The target is a YopX protein domain-containing protein from Bacillales: MIKNGNYCIFKGEEYEMTEDMDGNLLILTDNPLSIKEGFIDRFNSKVFSKIVTPHEITNCYSIRTKGKLDGKVVNISKETTDQYYIGTSDSIIAQELGLEQTDKYYYDKWIPKDQVEVFEEKIDIKF

The starting binder is an antibody Fv: VH: EVQLVESGGGLVQPGGSLRLSCAASGFPIFLFDMNWVRQAPGKGLEWVGFIENEFDSKTTEYSTSVKGRFTISRDNSKNTLYLQMNSLRAEDTAVYYCARDAREYILAFWGQGTLVTVSS VL: DIQMTQSPSSLSASVGDRVTITCRASSSIDSVHWYQQKPGKAPKLLIYDTSSLKSGVPSRFSGSGSGTDYTLTISSLQPEDFATYYCQQSDYRPWTFGQGTKLEIK

Predicted starting complex, target first:
Amino acid sequence: MIKNGNYCIFKGEEYEMTEDMDGNLLILTDNPLSIKEGFIDRFNSKVFSKIVTPHEITNCYSIRTKGKLDGKVVNISKETTDQYYIGTSDSIIAQELGLEQTDKYYYDKWIPKDQVEVFEEKIDIKF
Amino acid sequence: EVQLVESGGGLVQPGGSLRLSCAASGFPIFLFDMNWVRQAPGKGLEWVGFIENEFDSKTTEYSTSVKGRFTISRDNSKNTLYLQMNSLRAEDTAVYYCARDAREYILAFWGQGTLVTVSS
Amino acid sequence: DIQMTQSPSSLSASVGDRVTITCRASSSIDSVHWYQQKPGKAPKLLIYDTSSLKSGVPSRFSGSGSGTDYTLTISSLQPEDFATYYCQQSDYRPWTFGQGTKLEIK
């Protein structure tokens, strides 16, 4: 499973983390039973959220899944059984790796998993 | 609490250079798109440019009025945004604000601004 | 580039008046954001996504519109509402602001 997001521990469990328009921290889950713990479906999306304070959370971190290919570092956003979807905004790297421009500001392509060394970049978030 | 504090403004001659800083606190700067917006005395707001968060692309974009003369960068270890201004002109005289978006390019958080005066 | 044109450029009004400020985009956009700025202060976000009030903003402020035509309405003007108001689009780069509407006491 490809991990790209910000995360924290709340009551011993890992949640994806974001913030609202006021800068309040939100933790997210798709578990509808979370309503009993004060989560709300704010966007009618089946994604439930709860405002938390920094005091209520521990071990906050950002994870991004990266790949190394021909000495270049790229982003990995999704996968199939035998391929990764790799991408970059760097036009020089894109040209060197034969990536296709799929957006005004981005280049990406499906590539066999055996050509890519996968790693996670994890950065601690301190409040 | 989210706070943004600009510094580095002052008086500079035409053709000169100046670097502005925006110290961020209450959030890690690399997670958000960061913007510079300026306001000439008695005038309206003008978007200067931005730098995208670390995880989308890290790209920069500039308004046509400053492109090629201004450079936006950040230092994640110092939690600080920079605006390097070169080849300054009188029309660059303005209060410069840094602003953080709220994930939809909505400028929800602003600093107090720092004044740059370009005059002989 | 999307040009944002506000009307009027300035306005004199009395406490208690209903005030409407319009913002027109040069081509169709999805939404507009509204900012209030008082002298010597940074702009403050009031309304995002056309009609959503930021928390702490009084309910006398409202926003509406679609396509090229957007409005900010203050239903009963208060003394603290005298300021300059800006609309902004963020659907197409570069982000652009209206030229501003200065609201003054009559």

The site includes Glu19, Gly23, Ser62, Arg64, Lys66, Glu121 and Ile123 on the target's strands, and Met21, Asp22, Ser89, Lys104, Tyr105, Ile125 and Phe127 in its loops. Binder residues carry H: for the heavy chain or L: for the light chain, target residues have no prefix, and numbering is sequential along each chain. All structures and binding effects here are computed predictions, not laboratory measurements.

Does changing H:Leu31 to Val and L:Arg93 to Pro, in CDR-H1 and CDR-L3, weaken the interaction with the target? The starting design has no reliable placement on the target, so its contacts are unknown.

Yes, the predicted interaction weakens, and both edits are dropped. The placement stays uncertain, leaving no contacts to explain why.

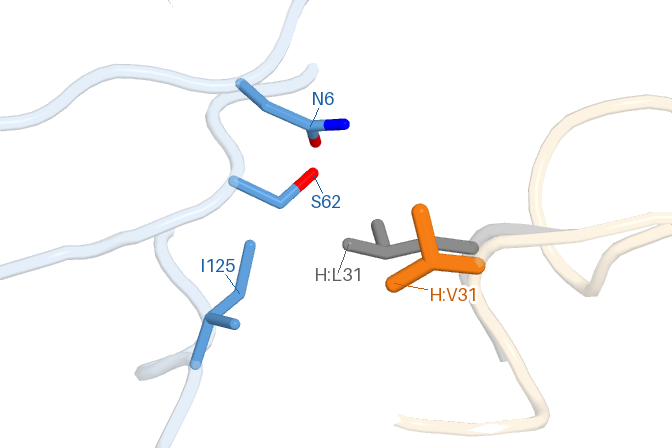
H:Leu31 to Val is shown with Asn6, Ser62 and Ile125, with the old side chain gray, the new one orange and target residues blue. The close-ups each come from a single predicted structure, whose polar contacts are dashed; the description keeps to bonds found in a majority of the models.

Might a design with H:Leu31 to Gly and, in CDR-H3, H:Ile106 to Leu be expected to bind more poorly? Neither original residue has a known partner.

Yes, poorer binding is expected, and the starting design stands. Glycine may loosen the loop, but the binding geometry is unresolved and either edit could be responsible.

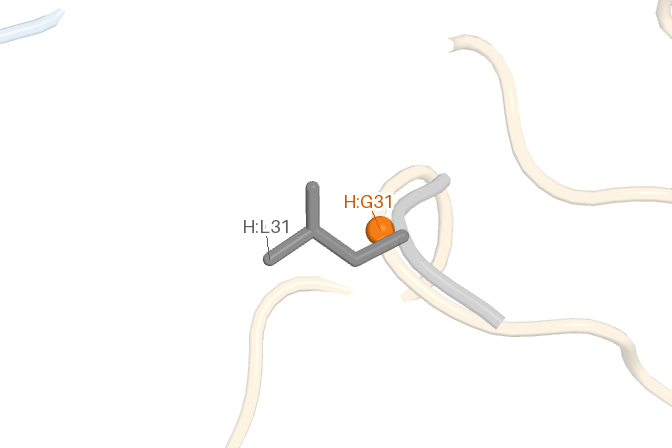
H:Leu31 to Gly is shown with the old binder laid onto the new pose and no target residue nearby.

Can you tell whether H:Ser57 to Lys, in CDR-H2, and L:Tyr48 to Asn, in the framework, damage the interface? What the old residues touch is unclear.

Yes, predicted binding suffers, so neither is kept. One edit adds a positive charge and the other removes an aromatic ring, but no dependable structure shows which matters.

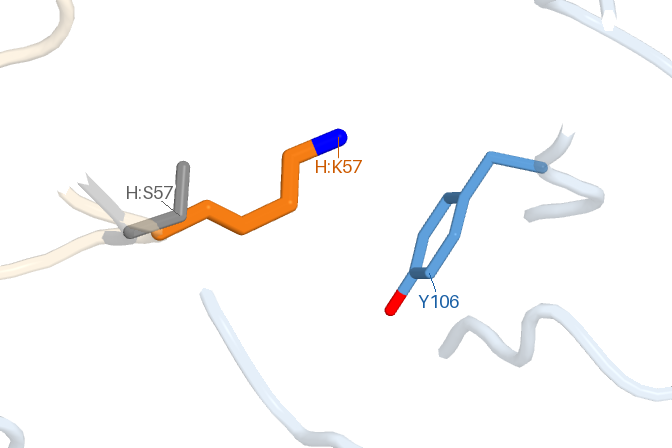
H:Ser57 to Lys is shown near Tyr106, with the old binder laid onto the new pose.

Does H:Phe55 to His, at a CDR-H2 position with no established contacts, weaken the interaction?

Yes, it weakens the modelled interaction and is set aside. The smaller, more polar ring does not suit this background, though the uncertain placement hides the reason.

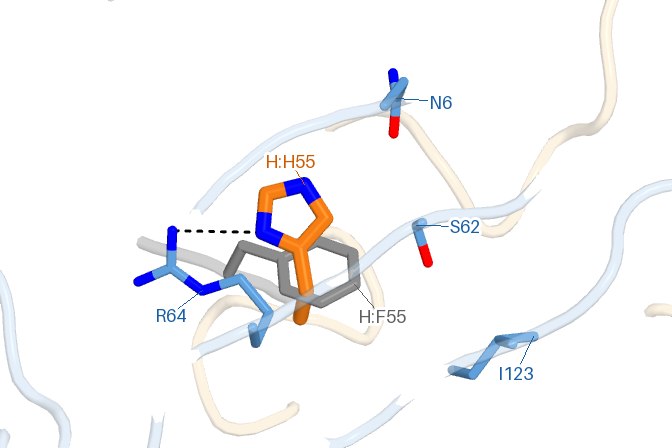
H:Phe55 to His is shown with Asn6, Ser62, Arg64 and Ile123.

Might the H:Arg103 to Gly design be expected to bind more poorly? No partner can be assigned to this CDR-H3 arginine.

Yes, poorer binding is expected, and the arginine stays. Losing a long charged side chain or freeing the backbone could be costly, but the structure is too doubtful to say.

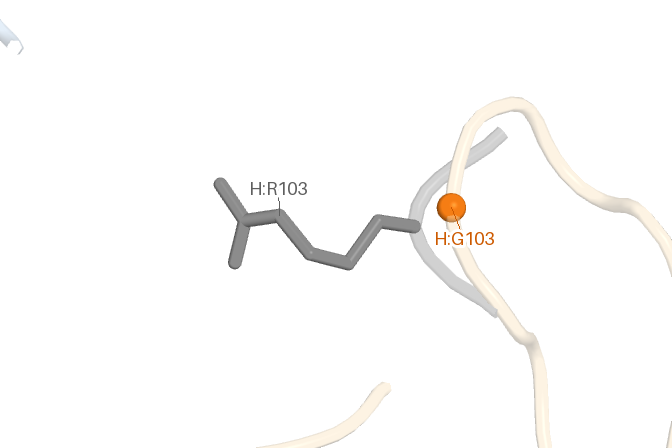
H:Arg103 to Gly is shown with the old binder laid onto the new pose and no target residue in range.

Would you be able to say whether H:Leu31 to His and, in CDR-L2, L:Ser55 to Tyr damage the interface? The original contacts are again unknown.

Yes, binding is predicted to suffer, and the design, still without a clear placement, is dropped. Valine, glycine and histidine have all replaced H:Leu31 in poorer designs. That hints at a preference for leucine, although each came with a second edit.

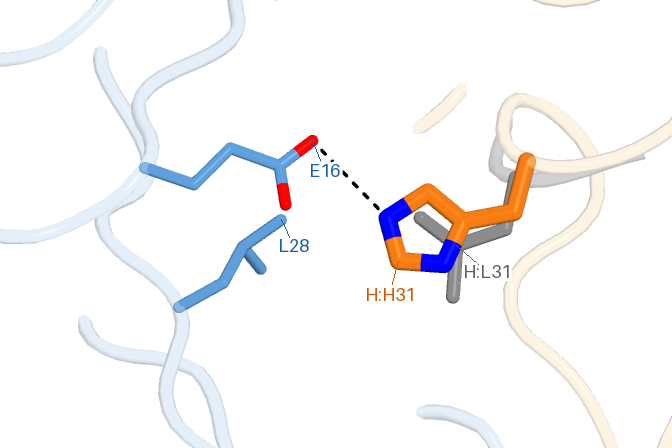
H:Leu31 to His is shown near Glu16 and Leu28, with the old binder laid onto the new pose.

Does L:Ser31 to Glu, replacing a CDR-L1 serine with no known partner, weaken the interaction?

No, the predicted interaction tightens, and this becomes the best design so far. The binder now takes a definite position, yet the glutamate makes no lasting target contact. Its negative charge may favor this orientation from a distance, but direct contacts do not explain the gain.

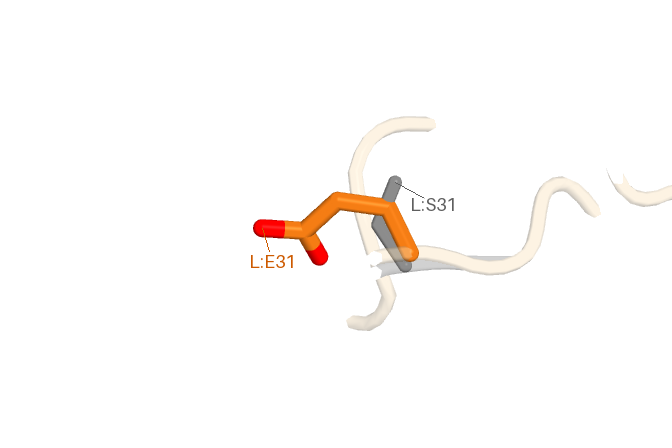
L:Ser31 to Glu is shown with the old binder laid onto the new pose and no target residue nearby.

Might the H:Phe109 to Tyr design be expected to bind more poorly than the best design so far? This CDR-H3 ring rests against Asp22 and Gly23.

Yes, much poorer binding is expected, so phenylalanine stays. With just one added hydroxyl, the binder loses its clear placement. The ring probably fits closely against the target at Gly23, with little room for a polar group.

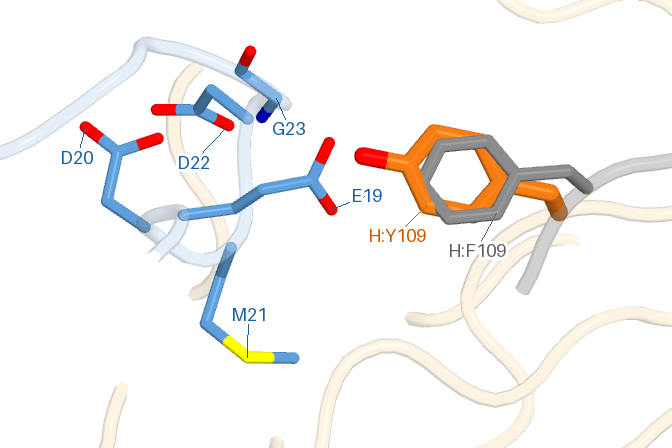
H:Phe109 to Tyr is shown with the target stretch from Glu19 to Gly23.

Can you tell whether H:Phe30 to Val and H:Phe55 to His damage the interface? H:Phe30, in CDR-H1, leans on Ile123. H:Phe55 lies against Ser62, Arg64 and Ile123 and has a backbone hydrogen bond to Lys66.

No, predicted binding benefits, and both edits carry forward. Valine only grazes Ile123, while histidine keeps the old contacts and adds hydrogen bonds to Ser62 and Glu121. Nearby, H:Pro28 now meets Ile125, H:Leu31 meets Ser62 and H:Glu54 meets Ile123. Less bulk may let both loops settle closer. Histidine alone hurt the starting design, so its value may depend on its surroundings.

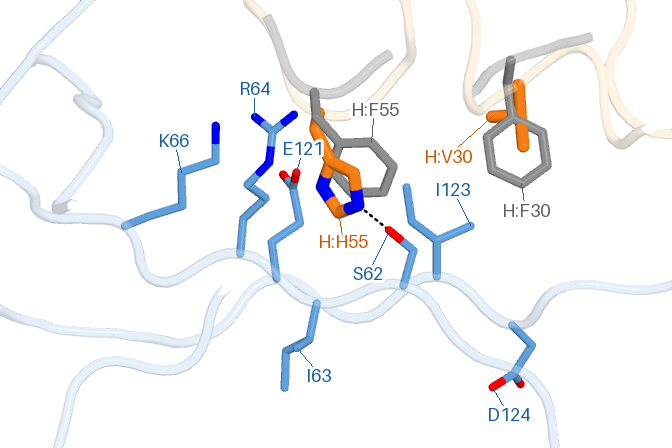
H:Phe55 to His and H:Phe30 to Val are shown with target residues including Ser62, Arg64, Glu121 and Ile123.

Does changing H:Ile29 to Phe and H:Glu104 to Gln weaken the interaction? These residues, in CDR-H1 and CDR-H3, make no consistent target contact.

No, the modelled interaction tightens, and both edits join the best design so far. Neither new residue holds a contact either, but H:Ile106 now reaches Met21, while L:Arg93 loses a backbone hydrogen bond to the target's Tyr105. The benefit is probably indirect, through loop shape or the removal of a charge.

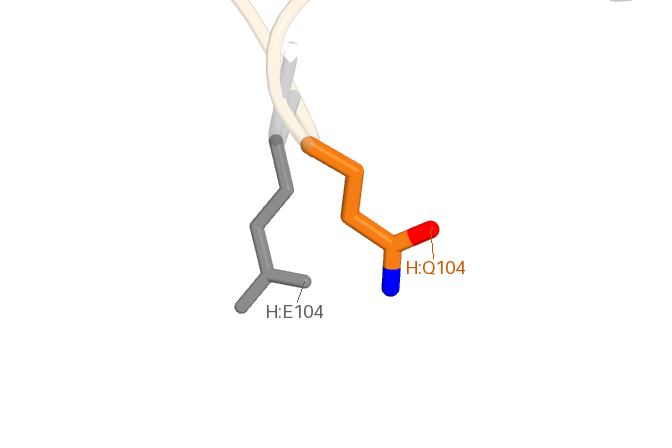
H:Glu104 to Gln is shown with no target residue close enough to draw.

Might a design with H:Val30 to Ile, H:Phe32 to Tyr and L:Tyr48 to His be expected to bind more poorly? The valine grazes Ile123, the phenylalanine lies against Glu19 and the tyrosine against Met21.

No; predicted binding is similar, and the edits are not kept. Isoleucine meets Ile123 more fully, the new tyrosine hydrogen-bonds to Glu19, and histidine still touches Met21. The target's Tyr105 regains its bond with L:Arg93 but loses contact with H:Tyr105 and backbone hydrogen bonds with L:Ser90 and L:Asp91. Gains and losses may cancel.

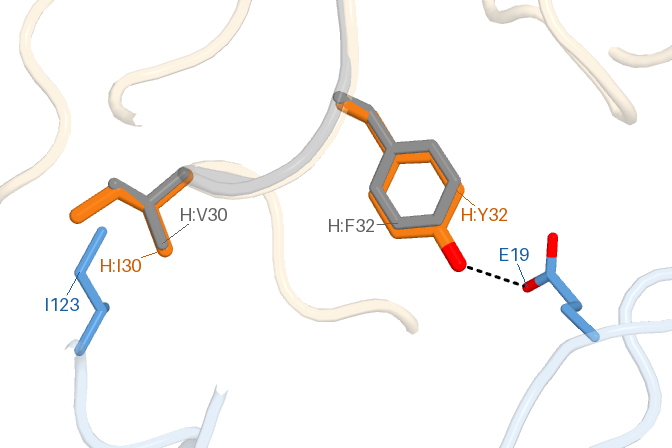
H:Phe32 to Tyr and H:Val30 to Ile are shown with Glu19 and Ile123.

Would you be able to say whether H:Pro28 to Ser, H:Asn53 to Asp and L:Ser55 to His damage the interface? The CDR-H1 proline sits against Ile125 and Phe127, the CDR-H2 asparagine brushes Arg64, and L:Ser55 hydrogen-bonds to Asp22.

Yes, predicted binding suffers greatly, and all three are dropped. Aspartate still brushes Arg64 and histidine keeps the bond to Asp22, but the new serine only skims Ile125 and Lys126. H:Leu31 loses Ile123 and H:Ile106 loses Met21, although H:Val30 and L:Arg93 gain contacts. Removing a rigid, nonpolar ring from a hydrophobic patch is a plausible cause, though it is not tested alone.

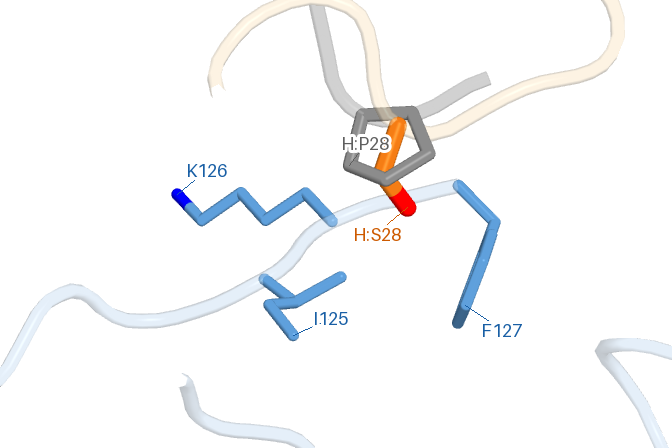
H:Pro28 to Ser is shown with Ile125, Lys126 and Phe127.

Does changing H:His55 to Phe and H:Ile106 to Phe weaken the interaction? The histidine hydrogen-bonds to Ser62 and Glu121 while lying against Ile63, Arg64 and Ile123, and the isoleucine touches Met21.

No, the computed interaction is essentially unaffected, and the best design so far stands. H:Phe55 gives up those two bonds but keeps most of the packing, and H:Phe106 still meets Met21. H:Leu31 and H:Phe32 lose contacts, while new hydrogen bonds from H:Glu52 to Ser89 and from H:Asn79 to the Lys126 backbone may compensate. The histidine's side-chain bonds thus appear dispensable in this setting.

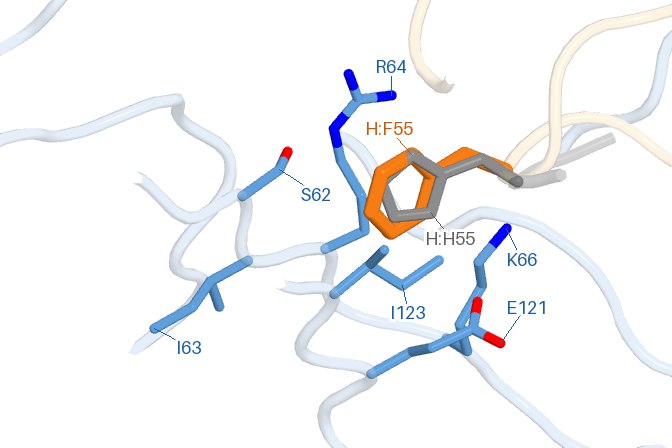
H:His55 to Phe is shown with Ser62, Ile63, Arg64, Lys66, Glu121 and Ile123.

Might a design with H:Glu54 to Gln, H:Asp101 to Glu and L:Ser90 to Asp be expected to bind more poorly? H:Glu54 rests on Ile123, H:Asp101 has no regular partner, and L:Ser90, in CDR-L3, has a backbone hydrogen bond to the target's Tyr105.

No; it is predicted to bind better, and all three edits carry forward. Those contacts persist, and H:Glu101 has no regular partner either. L:Asp90 adds a salt bridge to Lys104, which also trades L:Asp30 for L:Glu31 as a partner and gains contact with H:Tyr105. H:Glu52 bonds to Ser89. Surrounding the lysine with acidic groups is a likely reason, though no edit is isolated.

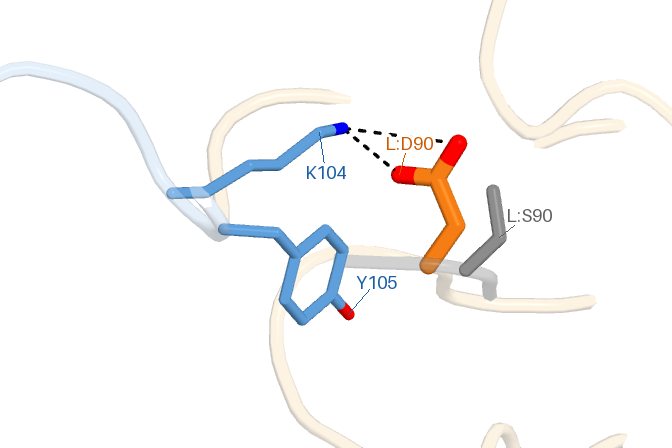
L:Ser90 to Asp is shown with the target's Lys104 and Tyr105.

Can you tell whether H:Tyr105 to Arg and H:Ile106 to Met damage the interface? This CDR-H3 tyrosine lies against the target's Lys104 and Tyr105, and the isoleucine against Met21.

Yes, modelled binding suffers, and neither edit is kept. Methionine preserves the Met21 contact, but arginine loses the target's Tyr105 and brings a positive charge beside Lys104. Repulsion and lost aromatic packing are the likelier causes, though methionine may contribute.

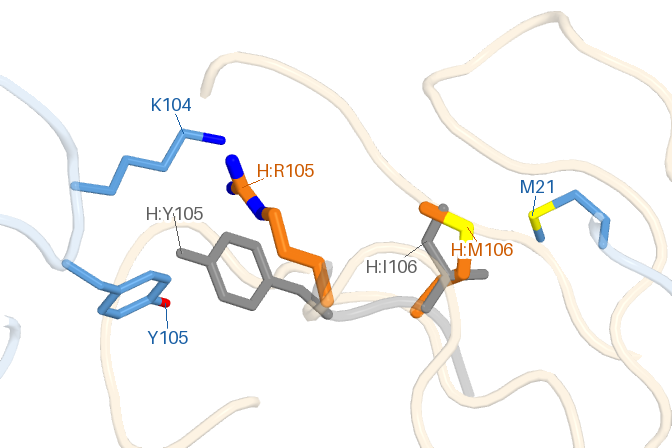
H:Tyr105 to Arg and H:Ile106 to Met are shown with the target's Met21, Lys104 and Tyr105.

Does H:Asp33 to Asn, at a CDR-H1 position with no sustained target contact, weaken the interaction?

No, the predicted interaction is essentially unaffected, and aspartate stays. Asparagine finds no partner either, suggesting that this charge matters little to the interface.

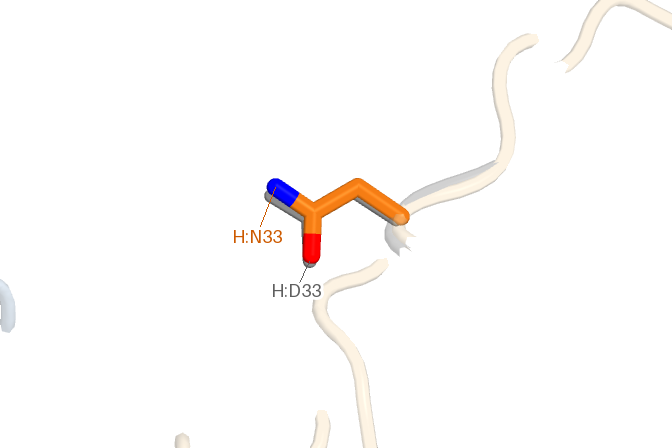
H:Asp33 to Asn is shown with no target residue in range.

Might a design with H:Asp56 to Phe and L:Tyr48 to Thr be expected to bind more poorly? The CDR-H2 aspartate forms a salt bridge with Arg64, and the tyrosine rests against Met21.

Yes, poorer binding is expected, and both edits are dropped. Phenylalanine trades the salt bridge for contact with Ser89 and Tyr106, and threonine no longer holds Met21. H:Ile106 also loses Met21 and H:His55 its packing against Glu121, although H:Val30 closes on Ile123. The lost charge pair, the reduced cover around Met21, or both could be responsible.

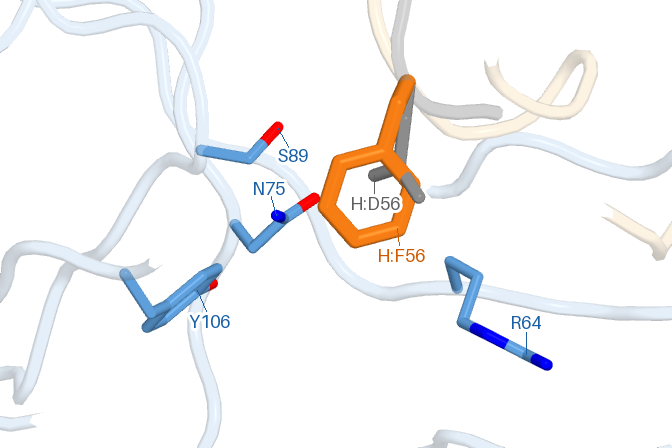
H:Asp56 to Phe is shown with Arg64, Asn75, Ser89 and Tyr106.

The best design overall combines H:Ile29 to Phe, H:Phe30 to Val, H:Glu54 to Gln, H:Phe55 to His, H:Asp101 to Glu, H:Glu104 to Gln, L:Ser31 to Glu and L:Ser90 to Asp. It is predicted to bind far better than the start, with a confidently modelled interface. Its sequence is: VH: EVQLVESGGGLVQPGGSLRLSCAASGFPFVLFDMNWVRQAPGKGLEWVGFIENQHDSKTTEYSTSVKGRFTISRDNSKNTLYLQMNSLRAEDTAVYYCAREARQYILAFWGQGTLVTVSS VL: DIQMTQSPSSLSASVGDRVTITCRASSSIDEVHWYQQKPGKAPKLLIYDTSSLKSGVPSRFSGSGSGTDYTLTISSLQPEDFATYYCQQDDYRPWTFGQGTKLEIK

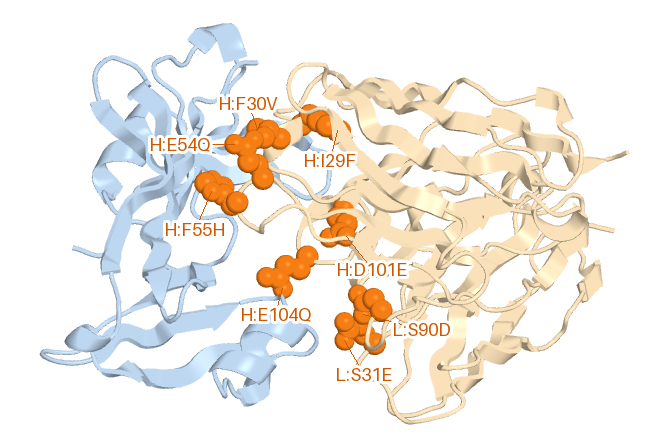
The whole complex is shown with the target pale blue, the binder pale orange and side chains that differ from the start as orange spheres.

Against this target, the predictions favor complementary charges. Acidic L:Glu31, L:Asp90 and L:Asp91 surround Lys104, H:Asp56 pairs with Arg64, and basic H:Arg100 and L:Lys54 meet Glu19 and Asp22, respectively. The target's Tyr105 is held by hydrogen bonds from CDR-L3 and an aromatic ring at H:Tyr105.

They also favor close nonpolar packing: H:Pro28 and H:Leu31 at Ile125, H:Phe109 at Asp22 and Gly23, and a ring at L:Tyr48 with a hydrophobic side chain at H:Ile106 around Met21. Position H:55 lies across the strands at Ser62 and Glu121, where histidine or phenylalanine can serve once the binder is well placed.

The clearest thing to avoid is a hydroxyl on H:Phe109. Designs with combined edits also argue against positive charge beside Lys104, serine in place of H:Pro28, and giving up the Arg64 salt bridge along with the cover on Met21. An added hydrogen bond need not improve predicted binding when contacts are lost elsewhere.